User: What makes this site a hard one for a binder? The target is DNA primase from Streptomyces, possibly just one domain of it, and the binder is a nanobody.

Expert: Two kinds of surface meet here. One is rich in arginines, whose positive charges favor negative or polar partners. The other is a strand carrying aromatic and greasy side chains, which favor nonpolar cover. A binder has to satisfy both without leaving charges buried and unpaired.

User: These are the sequences, each numbered sequentially from its first residue.
Target: MALTDITASNVVQAIEEFDRLGRDAFLEQHGFGRARRYFLQHNGKFYDSKAILGVAHGYAAGHEVLSSSEFSGGEGHAVSLLRQLGFTVIDRPANGL
Starting nanobody: DVQLVESGGGLVQPGGSLRLSCAYSGSISGIDDIDWYRQAPGKERELVAGIDLFGTSYADSTNYADSVKGRFTISRDSAKNTVYLQMNSLKPEDTAVYYCNALVFVGQVMSFYWGQGTQVTVSS

Here is the predicted structure of the unmutated complex.
């Protein structure tokens, strides 16, 4: 199934679930590790980008939540899709001294 | 706030070894991971190795840049609040300032903390 079936509404649904459950419960329930490099920023809060997109896939009609290992191209692909949908994704600063 | 202090750098001959330490202190309960970066003269700072501090298992998760796999090992001693980078089979190309970095994620607020760095020089 293509990640391009995910809508901005699906991403908001995943964000709302994350807010309701809390980070650790959300990640554990869906089988995601903590993000290391890319974080979705939404309304001043930060979210694990890969986990959000994977869960958003499960909200799209006819799709299942993706596991961390099911992302082709890793976090870079997830980041590109989130940005294409209009979301801000923050890179972990490598030179943010 | 989190404070990071690197130590253990120095001058070493090619093929030698060094062990770097990254001591972390302050509000440490929110640290997700500690990474080692390095910056050689005229180059961008690059990731070397990382370790997850709050994994769901009894073993920490680690990752490495391809250029150091098999030669460098990241580990931690949680009793000492210290992350180590064991560097073996050192090459002149490993010459750089080495920095540790902490990712802190508490209450959906993300913060990053850097140490001041420790110099590693590999030269005959």
């Amino acid at each position: 199934m293509a990640l391009t079936d995910i809508t901005a509404s699906n991403v908001v649904q995943a964000i709302e679930e994350f807010d309701r459950l809390g980070r650790d419960a959300f990640l554990e329930q869906h089988g995601f590790g903590r993000a290391r490099r890319y974080f979705l920023q939404h309304n001043g809060k930060f979210y694990d980008s890969k986990a959000i997109l994977g869960v958003a896939h499960g909200y799209a009609a006819g799709h299942e939540v993706l596991s961390s290992s099911e992302f082709s191209g890793g976090e870079g692909h997830a980041v590109s899709l989130l940005r294409q949908l209009g979301f801000t994704v923050i890179d972990r600063p490598a030179n943010g001294l | 706030d989190v404070q990071l202090v690197e130590s253990g750098g120095g001058l070493v001959q090619p093929g030698g070894s060094l062990r770097l330490s990254c001591a972390y202190s302050g509000s440490i309960s929110g640290i997700d991971d500690i990474d080692w970066y390095r910056q050689a003269p005229g180059k961008e700072r690059e990731l070397v190795a990382g370790i997850d501090l709050f994994g769901t298992s009894y073993a920490d998760s680690t990752n490495y840049a391809d250029s150091v796999k098999g030669r460098f090992t990241i580990s931690r001693d949680s009793a000492k609040n210290t992350v180590y980078l064991q560097m073996n089979s050192l090459k002149p190309e490993d010459t750089a300032v080495y920095y540790c970095n902490a990712l802190v994620f508490v209450g959906q607020v993300m913060s990053f903390y850097w140490g001041q760095g420790t110099q590693v020089t590999v030269s005959s």
How is each mutant judged?

Expert: Nothing here was measured in a lab: a structure prediction model supplies the contacts, and its interface score decides whether each mutant counts as better or worse. Real binding remains unknown. Each mutant is built on the current lead, which at first is the starting design.

User: Take D33A in CDR1 together with F105Y and F112Y in CDR3. What are the old residues doing?

Expert: Asp33 forms a salt bridge with the target's Arg92. Phe105 packs against target residues Arg23, Phe39 and Phe46, while Phe112 covers Arg92 and Pro93. The mutant is predicted to impair binding, so the starting design stays the current lead. Ala33 has no steady contact with the target. Both tyrosines keep the packing of the old rings, and Tyr105 adds a side-chain hydrogen bond to the backbone of Phe46. The lost charge pair is the likeliest cause, though the three replacements are not separated.

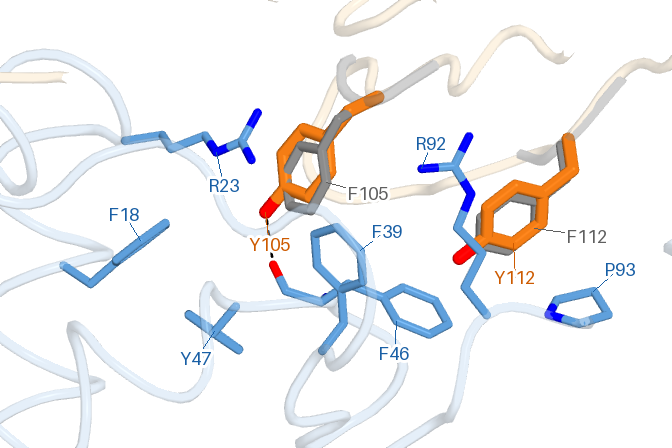
F105Y and F112Y near target residues Phe39, Phe46, Arg92 and Pro93, with the old side chain in gray, the new one in orange and the target's residues in blue. Each close-up shows one of several predicted models, with close polar atoms joined by dashes; only those that persist from model to model count as bonds in the text.

User: What about N101I with F105W, both in CDR3?

Expert: Asn101 hydrogen-bonds to the target's Arg92, and Phe105 sits on Arg23, Phe39 and Phe46 as before. This mutant is a poorer predicted binder, and the lead does not change. The model is unsure where either new side chain goes, so no contact can be blamed with confidence. One plausible factor is that isoleucine's side chain cannot replace asparagine's hydrogen bond to Arg92.

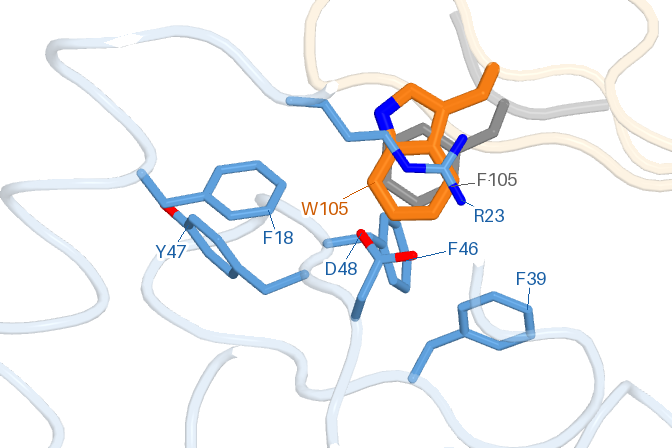
F105W beside target residues Arg23, Phe39, Phe46 and Tyr47.

User: Next, D52F in CDR2 and F112W in CDR3. One swaps a charge for a ring, the other a ring for a larger ring.

Expert: Asp52 has a salt bridge with the target's Arg36, and Phe112 packs on Arg92 and Pro93. By the score, the mutant is neither superior nor inferior, and it is not carried forward. Phe52 now packs on Arg34 and Arg36, and Trp112 lies against Ile90, Arg92 and Asn95, while the binder's Met110 no longer reaches Ile90. Perhaps the new aromatic packing makes up for the lost charge pair.

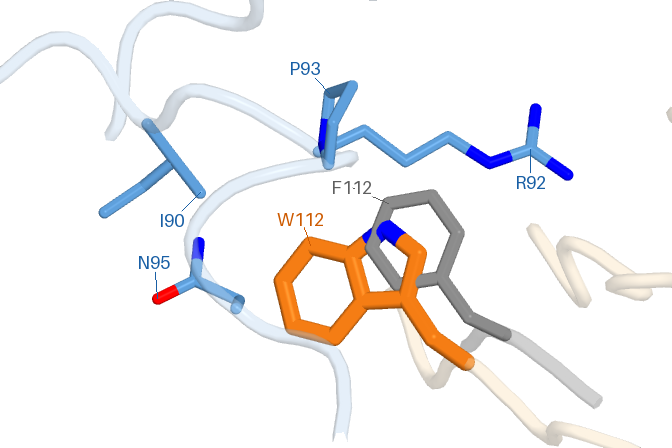
F112W with target residues Ile90, Arg92, Pro93 and Asn95.

User: And A102V with L103M, two modest changes in CDR3?

Expert: Ala102 only grazes the target's Arg92, whereas Leu103 packs on Phe39. Predicted affinity falls, and the starting design still leads. Val102 makes no steady contact, and Met103 stays on Phe39. Elsewhere, Asp33 gains packing on Arg36 and Met110 loses Ile90. These small shifts do not clearly explain the result.

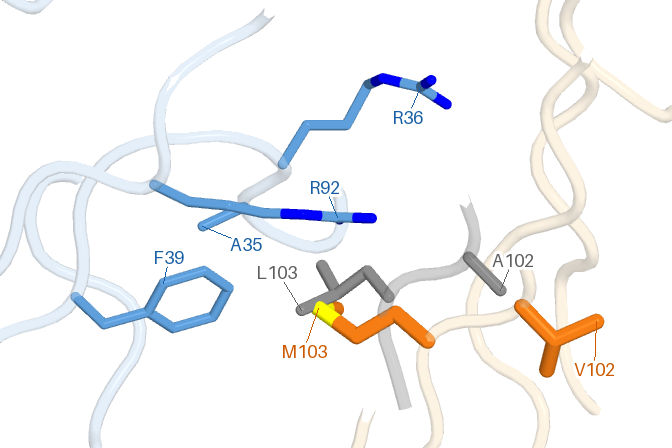
L103M and A102V near target residues Ala35, Arg36, Phe39 and Arg92.

User: Now D33S, D52E and F112Y together. The second keeps its negative charge and the first does not.

Expert: In the current lead, Asp33 pairs with the target's Arg92, Asp52 pairs with Arg36, and Phe112 packs on Arg92 and Pro93. The combination is inferior by the score and is dropped. None of the new side chains is placed reliably. Serine has no charge to offer Arg92, which may be part of the loss, but the data cannot assign shares.

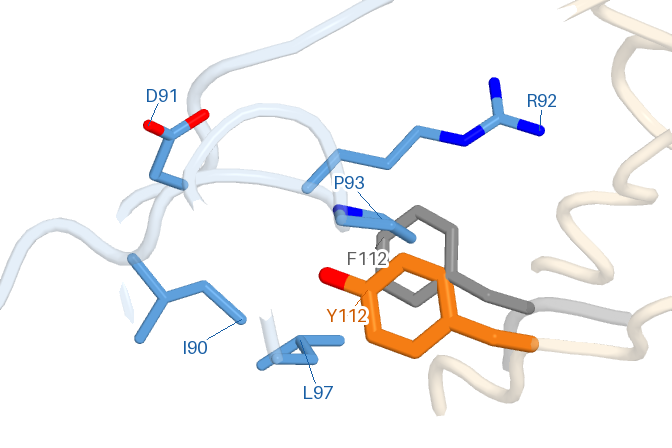
F112Y beside target residues Ile90, Arg92, Pro93 and Leu97.

User: Suppose both Asp33 and Asp35 in CDR1 become serine, D33S and D35S, along with F112I in CDR3.

Expert: Both aspartates form salt bridges with the target's Arg92, and Phe112 packs on that same arginine and on Pro93. The mutant is predicted to impair binding severely, so the lead stands. The new contacts are uncertain. Still, Arg92 loses two negative partners and an aromatic neighbor at once, which fits a large drop.

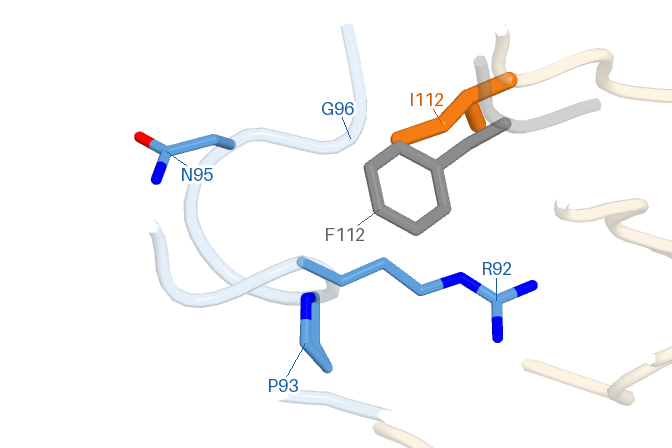
F112I with target residues Arg92, Pro93, Asn95 and Gly96.

User: What does D35Y do alongside Q108L?

Expert: Asp35 is one of Arg92's charge partners. Gln108, in CDR3, packs on the target's Phe18, Lys45 and Tyr47, hydrogen-bonds to Asp19 and Tyr47, and pairs backbone to backbone with Phe46. This is a far poorer predicted binder, and it goes no further. The model gives no dependable placement for Tyr35 or Leu108. A likely reason is lost polarity, since tyrosine lacks aspartate's charge and leucine's side chain cannot hydrogen-bond.

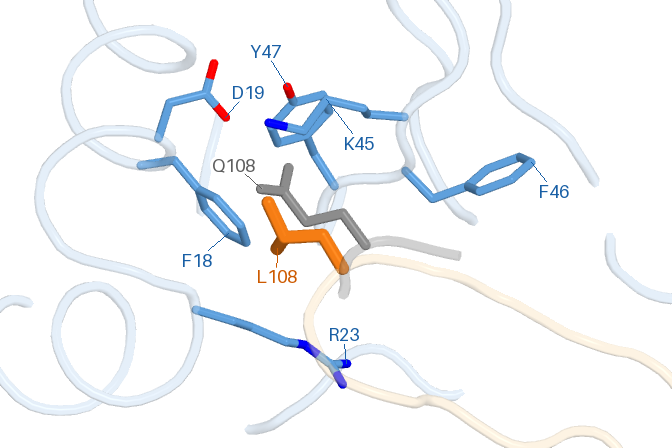
Q108L near target residues Phe18, Asp19, Lys45, Phe46 and Tyr47.

User: Then D32L and D33A, neighbors in CDR1?

Expert: Asp32 makes salt bridges with the target's Arg23 and Arg34 and also packs on Arg34; Asp33 pairs with Arg92. Predicted affinity falls sharply, leaving the starting design in the lead. The new side chains have no trustworthy contacts. Removing two negative charges that face three arginines probably accounts for much of the loss.

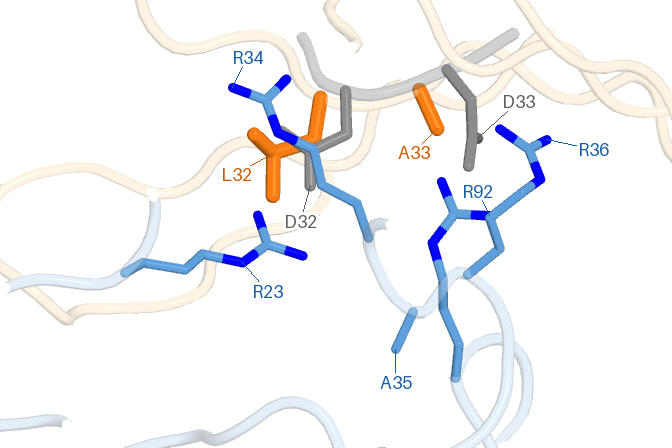
D32L and D33A facing target residues Arg23, Arg34, Arg36 and Arg92.

User: Would a negative charge work at position 112? Consider F112D with V109F, both in CDR3.

Expert: Val109 just brushes the target's Phe46, and Phe112 packs on Arg92 and Pro93. By the score the mutant is inferior, and the lead is unchanged. Neither new side chain is confidently positioned. Aspartate could in principle suit Arg92, but it is small and charged, so it probably covers Pro93 less well than a ring does.

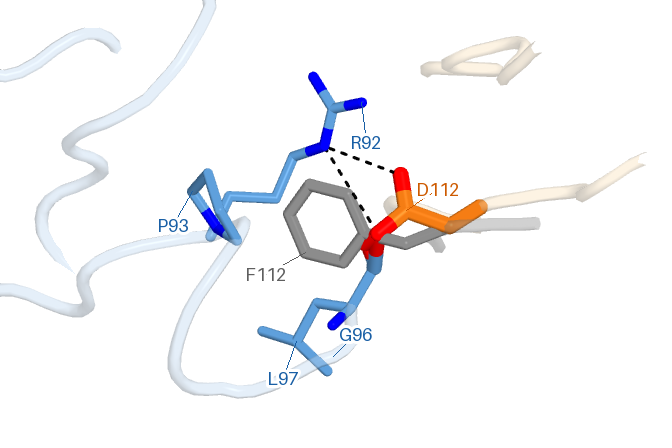
F112D with target residues Arg92, Pro93, Gly96 and Leu97.

User: How about I28T in CDR1 and Q108Y in CDR3?

Expert: Ile28 has no steady contact with the target. Gln108 has the packing on Phe18, Lys45 and Tyr47 and the hydrogen bonds described earlier. This mutant is a better predicted binder, and it becomes the current lead. Tyr108 keeps the packing, the bond to Asp19 and the backbone pairing with Phe46, but loses the bond to Tyr47. Elsewhere, the binder's Tyr58 packs on Gly31, the backbone of its Asp60 hydrogen-bonds to Arg36, and Asp52 loses its salt bridge. Tyrosine's larger aromatic surface may suit this patch, though Thr28, which touches nothing steadily, was changed too.

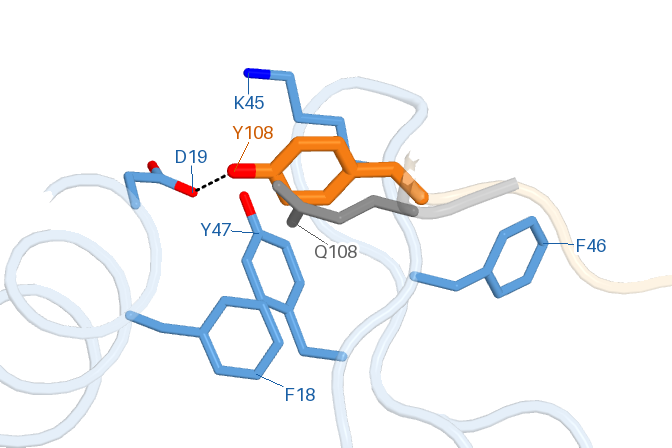
Q108Y among target residues Phe18, Asp19, Lys45, Phe46 and Tyr47.

User: On that lead, try D52Y with F105Y.

Expert: Asp52 now merely skims the target's Arg36, and Phe105 still packs on Arg23, Phe39 and Phe46. The pair is predicted to improve binding and is carried forward. Tyr52 packs on Arg34 and Arg36, and its side chain hydrogen-bonds to the backbone of Arg34. Tyr105 keeps the old packing and bonds to the backbone of Phe46. The binder's Leu103 also gains Arg36. Side chains that both pack and hydrogen-bond are a reasonable explanation, but the two effects are not isolated.

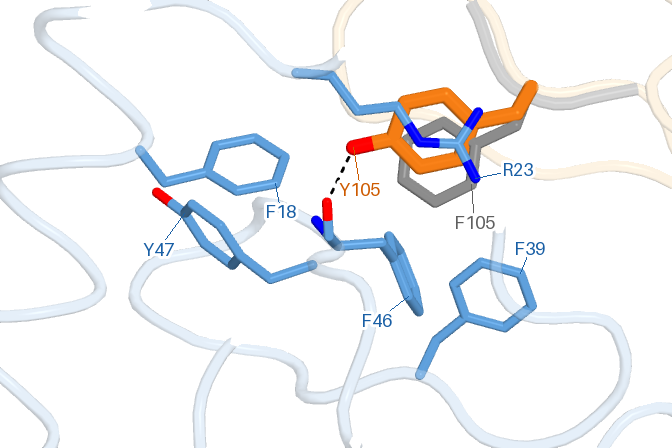
F105Y with target residues Arg23, Phe39, Phe46 and Tyr47.

User: Now Y52S, plus Y108Q, which restores the original residue at 108.

Expert: Tyr52 has the Arg34 and Arg36 contacts just described, and Tyr108 covers the target's Phe18, Lys45 and Tyr47 while bonding to Asp19. Predicted affinity falls, so the lead keeps both tyrosines. Ser52 scarcely meets Arg36, and Leu103 loses it. Gln108 regains a hydrogen bond to Tyr47 but no longer packs on it. Less aromatic cover at two places is the probable reason.

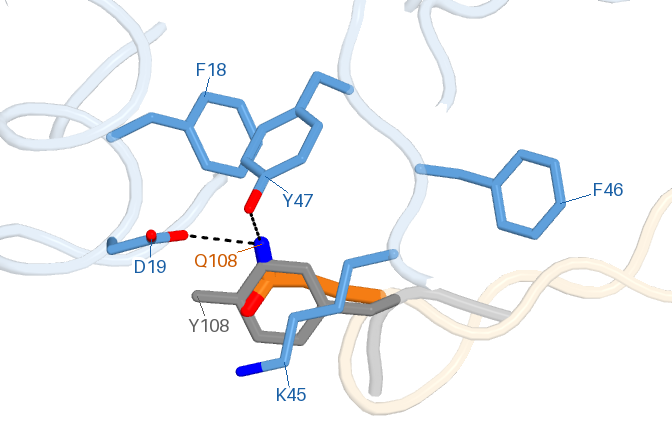
Y108Q beside target residues Phe18, Asp19, Lys45, Phe46 and Tyr47.

User: What of V104T and Y105F?

Expert: Val104 has no steady target contact, while Tyr105 packs on Arg23, Phe39 and Phe46 and bonds to the backbone of Phe46. The result is a poorer predicted binder, and the lead holds. Phe105 retains the packing without the hydrogen bond, Thr104 still touches nothing steadily, and the binder's Leu47 gains Arg37. The missing bond may matter, but a contribution from V104T cannot be excluded.

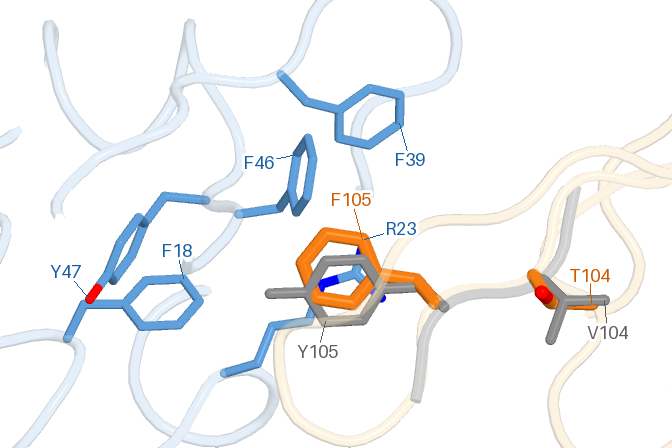
Y105F and V104T near target residues Arg23, Phe39, Phe46 and Tyr47.

User: And Y52S, Y105F and M110A at once?

Expert: Tyr52 and Tyr105 have the contacts already given, and Met110 packs on the target's Phe39, Phe46 and Ile90. The triple mutant is superior by the score and becomes the current lead. Ser52 only skims Arg36, Phe105 keeps its packing, and Ala110 stays on Phe39 and Phe46. Phe112 shifts from Pro93 onto Phe39 and Ile90, Tyr37 moves from Ala94 to Pro93, and Leu103 loses Arg36. Perhaps the smaller alanine leaves room for Phe112 to take over Ile90, but no variant tests M110A alone.

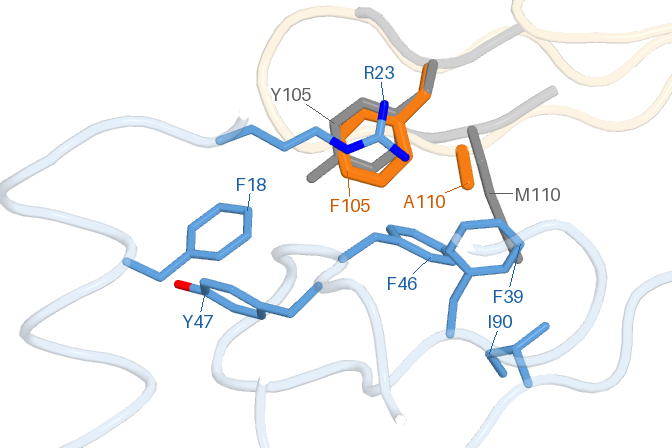
Y105F and M110A with target residues Phe39, Phe46, Tyr47 and Ile90.

User: What happens with F54G in CDR2 and L103N in CDR3?

Expert: Phe54 packs on the target's Arg34, and Leu103 on Phe39. The mutant is predicted to impair binding, so the lead remains. Gly54 touches nothing steadily, and Asn103 swaps its packing for a side-chain hydrogen bond to the backbone of Ala35. New hydrogen bonds also appear from the backbones of Asp32 and Leu53 to Arg34, and from Ser52 to Arg36. Against that, Asp33 loses its salt bridge, Asp35 its packing on Arg92, and Tyr37 its contact with Pro93. The added polar contacts seem not to repay the lost packing and charge pairing.

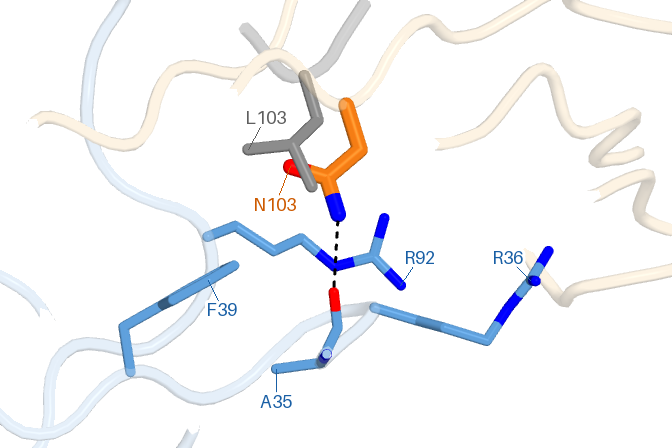
L103N near target residues Ala35, Arg36, Phe39 and Arg92.

User: Does Y108Q fare differently on this lead, combined with V104T?

Expert: Val104 has no steady contact. Tyr108 packs on the target's Phe18, Asp19, Lys45 and Tyr47, bonds to Asp19 and pairs with the backbone of Phe46. Predicted affinity stays about level, and the lead is kept. Gln108 holds on to Phe18, Lys45 and the backbone pairing but loses the other contacts. Why that costs so little is not clear from the contacts.

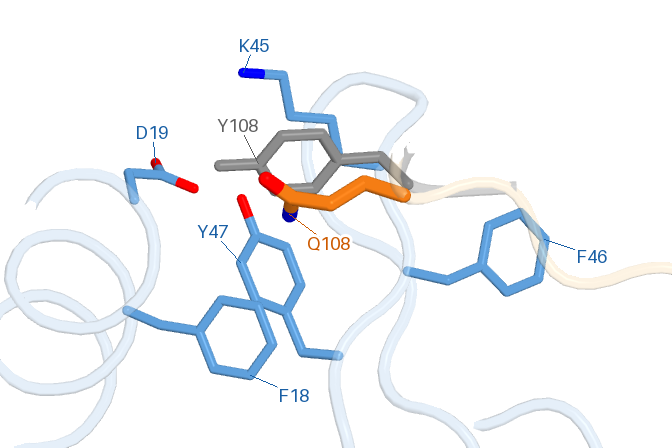
Y108Q with target residues Phe18, Asp19, Lys45, Phe46 and Tyr47.

User: And Y108Q with V106A and S111T?

Expert: Val106 and Ser111 make no steady contact with the target, and Tyr108 is as just described. The score barely separates this mutant from the lead, which is retained. Gln108 keeps Phe18, Lys45, the bond to Asp19 and the backbone pairing, while Val109 gains Phe46. Ala106 and Thr111 remain without steady contacts. The preserved polar and backbone links may explain the near tie.

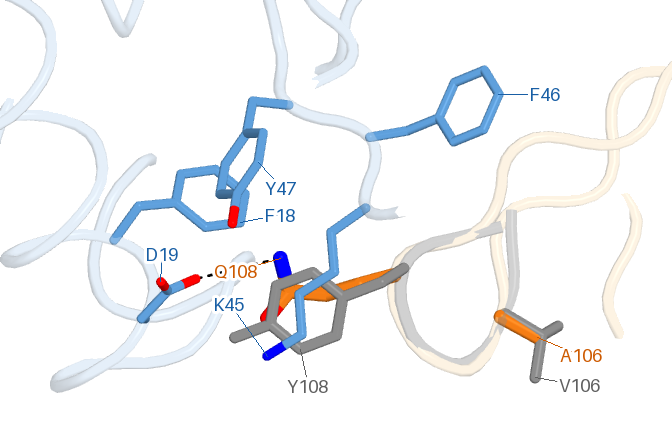
Y108Q and V106A near target residues Phe18, Asp19, Lys45, Phe46 and Tyr47.

User: Which design comes out on top overall?

Expert: It is the lead set by Y52S, Y105F and M110A. Relative to the start it carries I28T, D52S, Q108Y and M110A, with Phe105 back in place. It is a far better predicted binder than the starting design, though its modelled interface is only moderately confident.
Final design: DVQLVESGGGLVQPGGSLRLSCAYSGSTSGIDDIDWYRQAPGKERELVAGISLFGTSYADSTNYADSVKGRFTISRDSAKNTVYLQMNSLKPEDTAVYYCNALVFVGYVASFYWGQGTQVTVSS

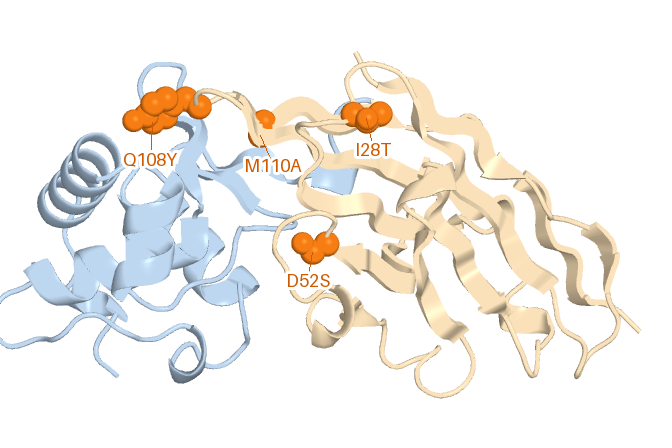
The whole final complex, with the target in pale blue, the binder in pale orange and the side chains that differ from the start as orange spheres.

User: So what does this target want from a binder?

Expert: The predictions favor negative charge in CDR1: Asp32 facing Arg23 and Arg34, with Asp33 and Asp35 facing Arg92. Every mutant that removes one of these aspartates scores worse, although always alongside other changes.

In CDR3, they favor an aromatic residue at 105, over Arg23, Phe39 and Phe46. Phenylalanine and tyrosine each appear in improved designs, so the choice between them seems to depend on context. Position 112 also appears to want a ring: tryptophan, paired with D52F, holds level, while isoleucine and aspartate appear only in losing combinations. Tyrosine there loses twice, but never alone. Position 103 favors leucine on Phe39, with methionine and asparagine both in poorer mutants.

At 108, a side chain that can both pack and hydrogen-bond looks suitable. Tyrosine arrives with a gain, yet glutamine nearly matches it in the final context, and leucine appears only in a severe loss. Alanine at 110 is promising but not isolated. Position 52 is tolerant, since aspartate, phenylalanine, tyrosine and serine all occur in competitive designs.

The things to avoid, then, are stripping negative charge from CDR1, giving up the greasy contact at 103, and trading the ring at 112 for a small or charged side chain.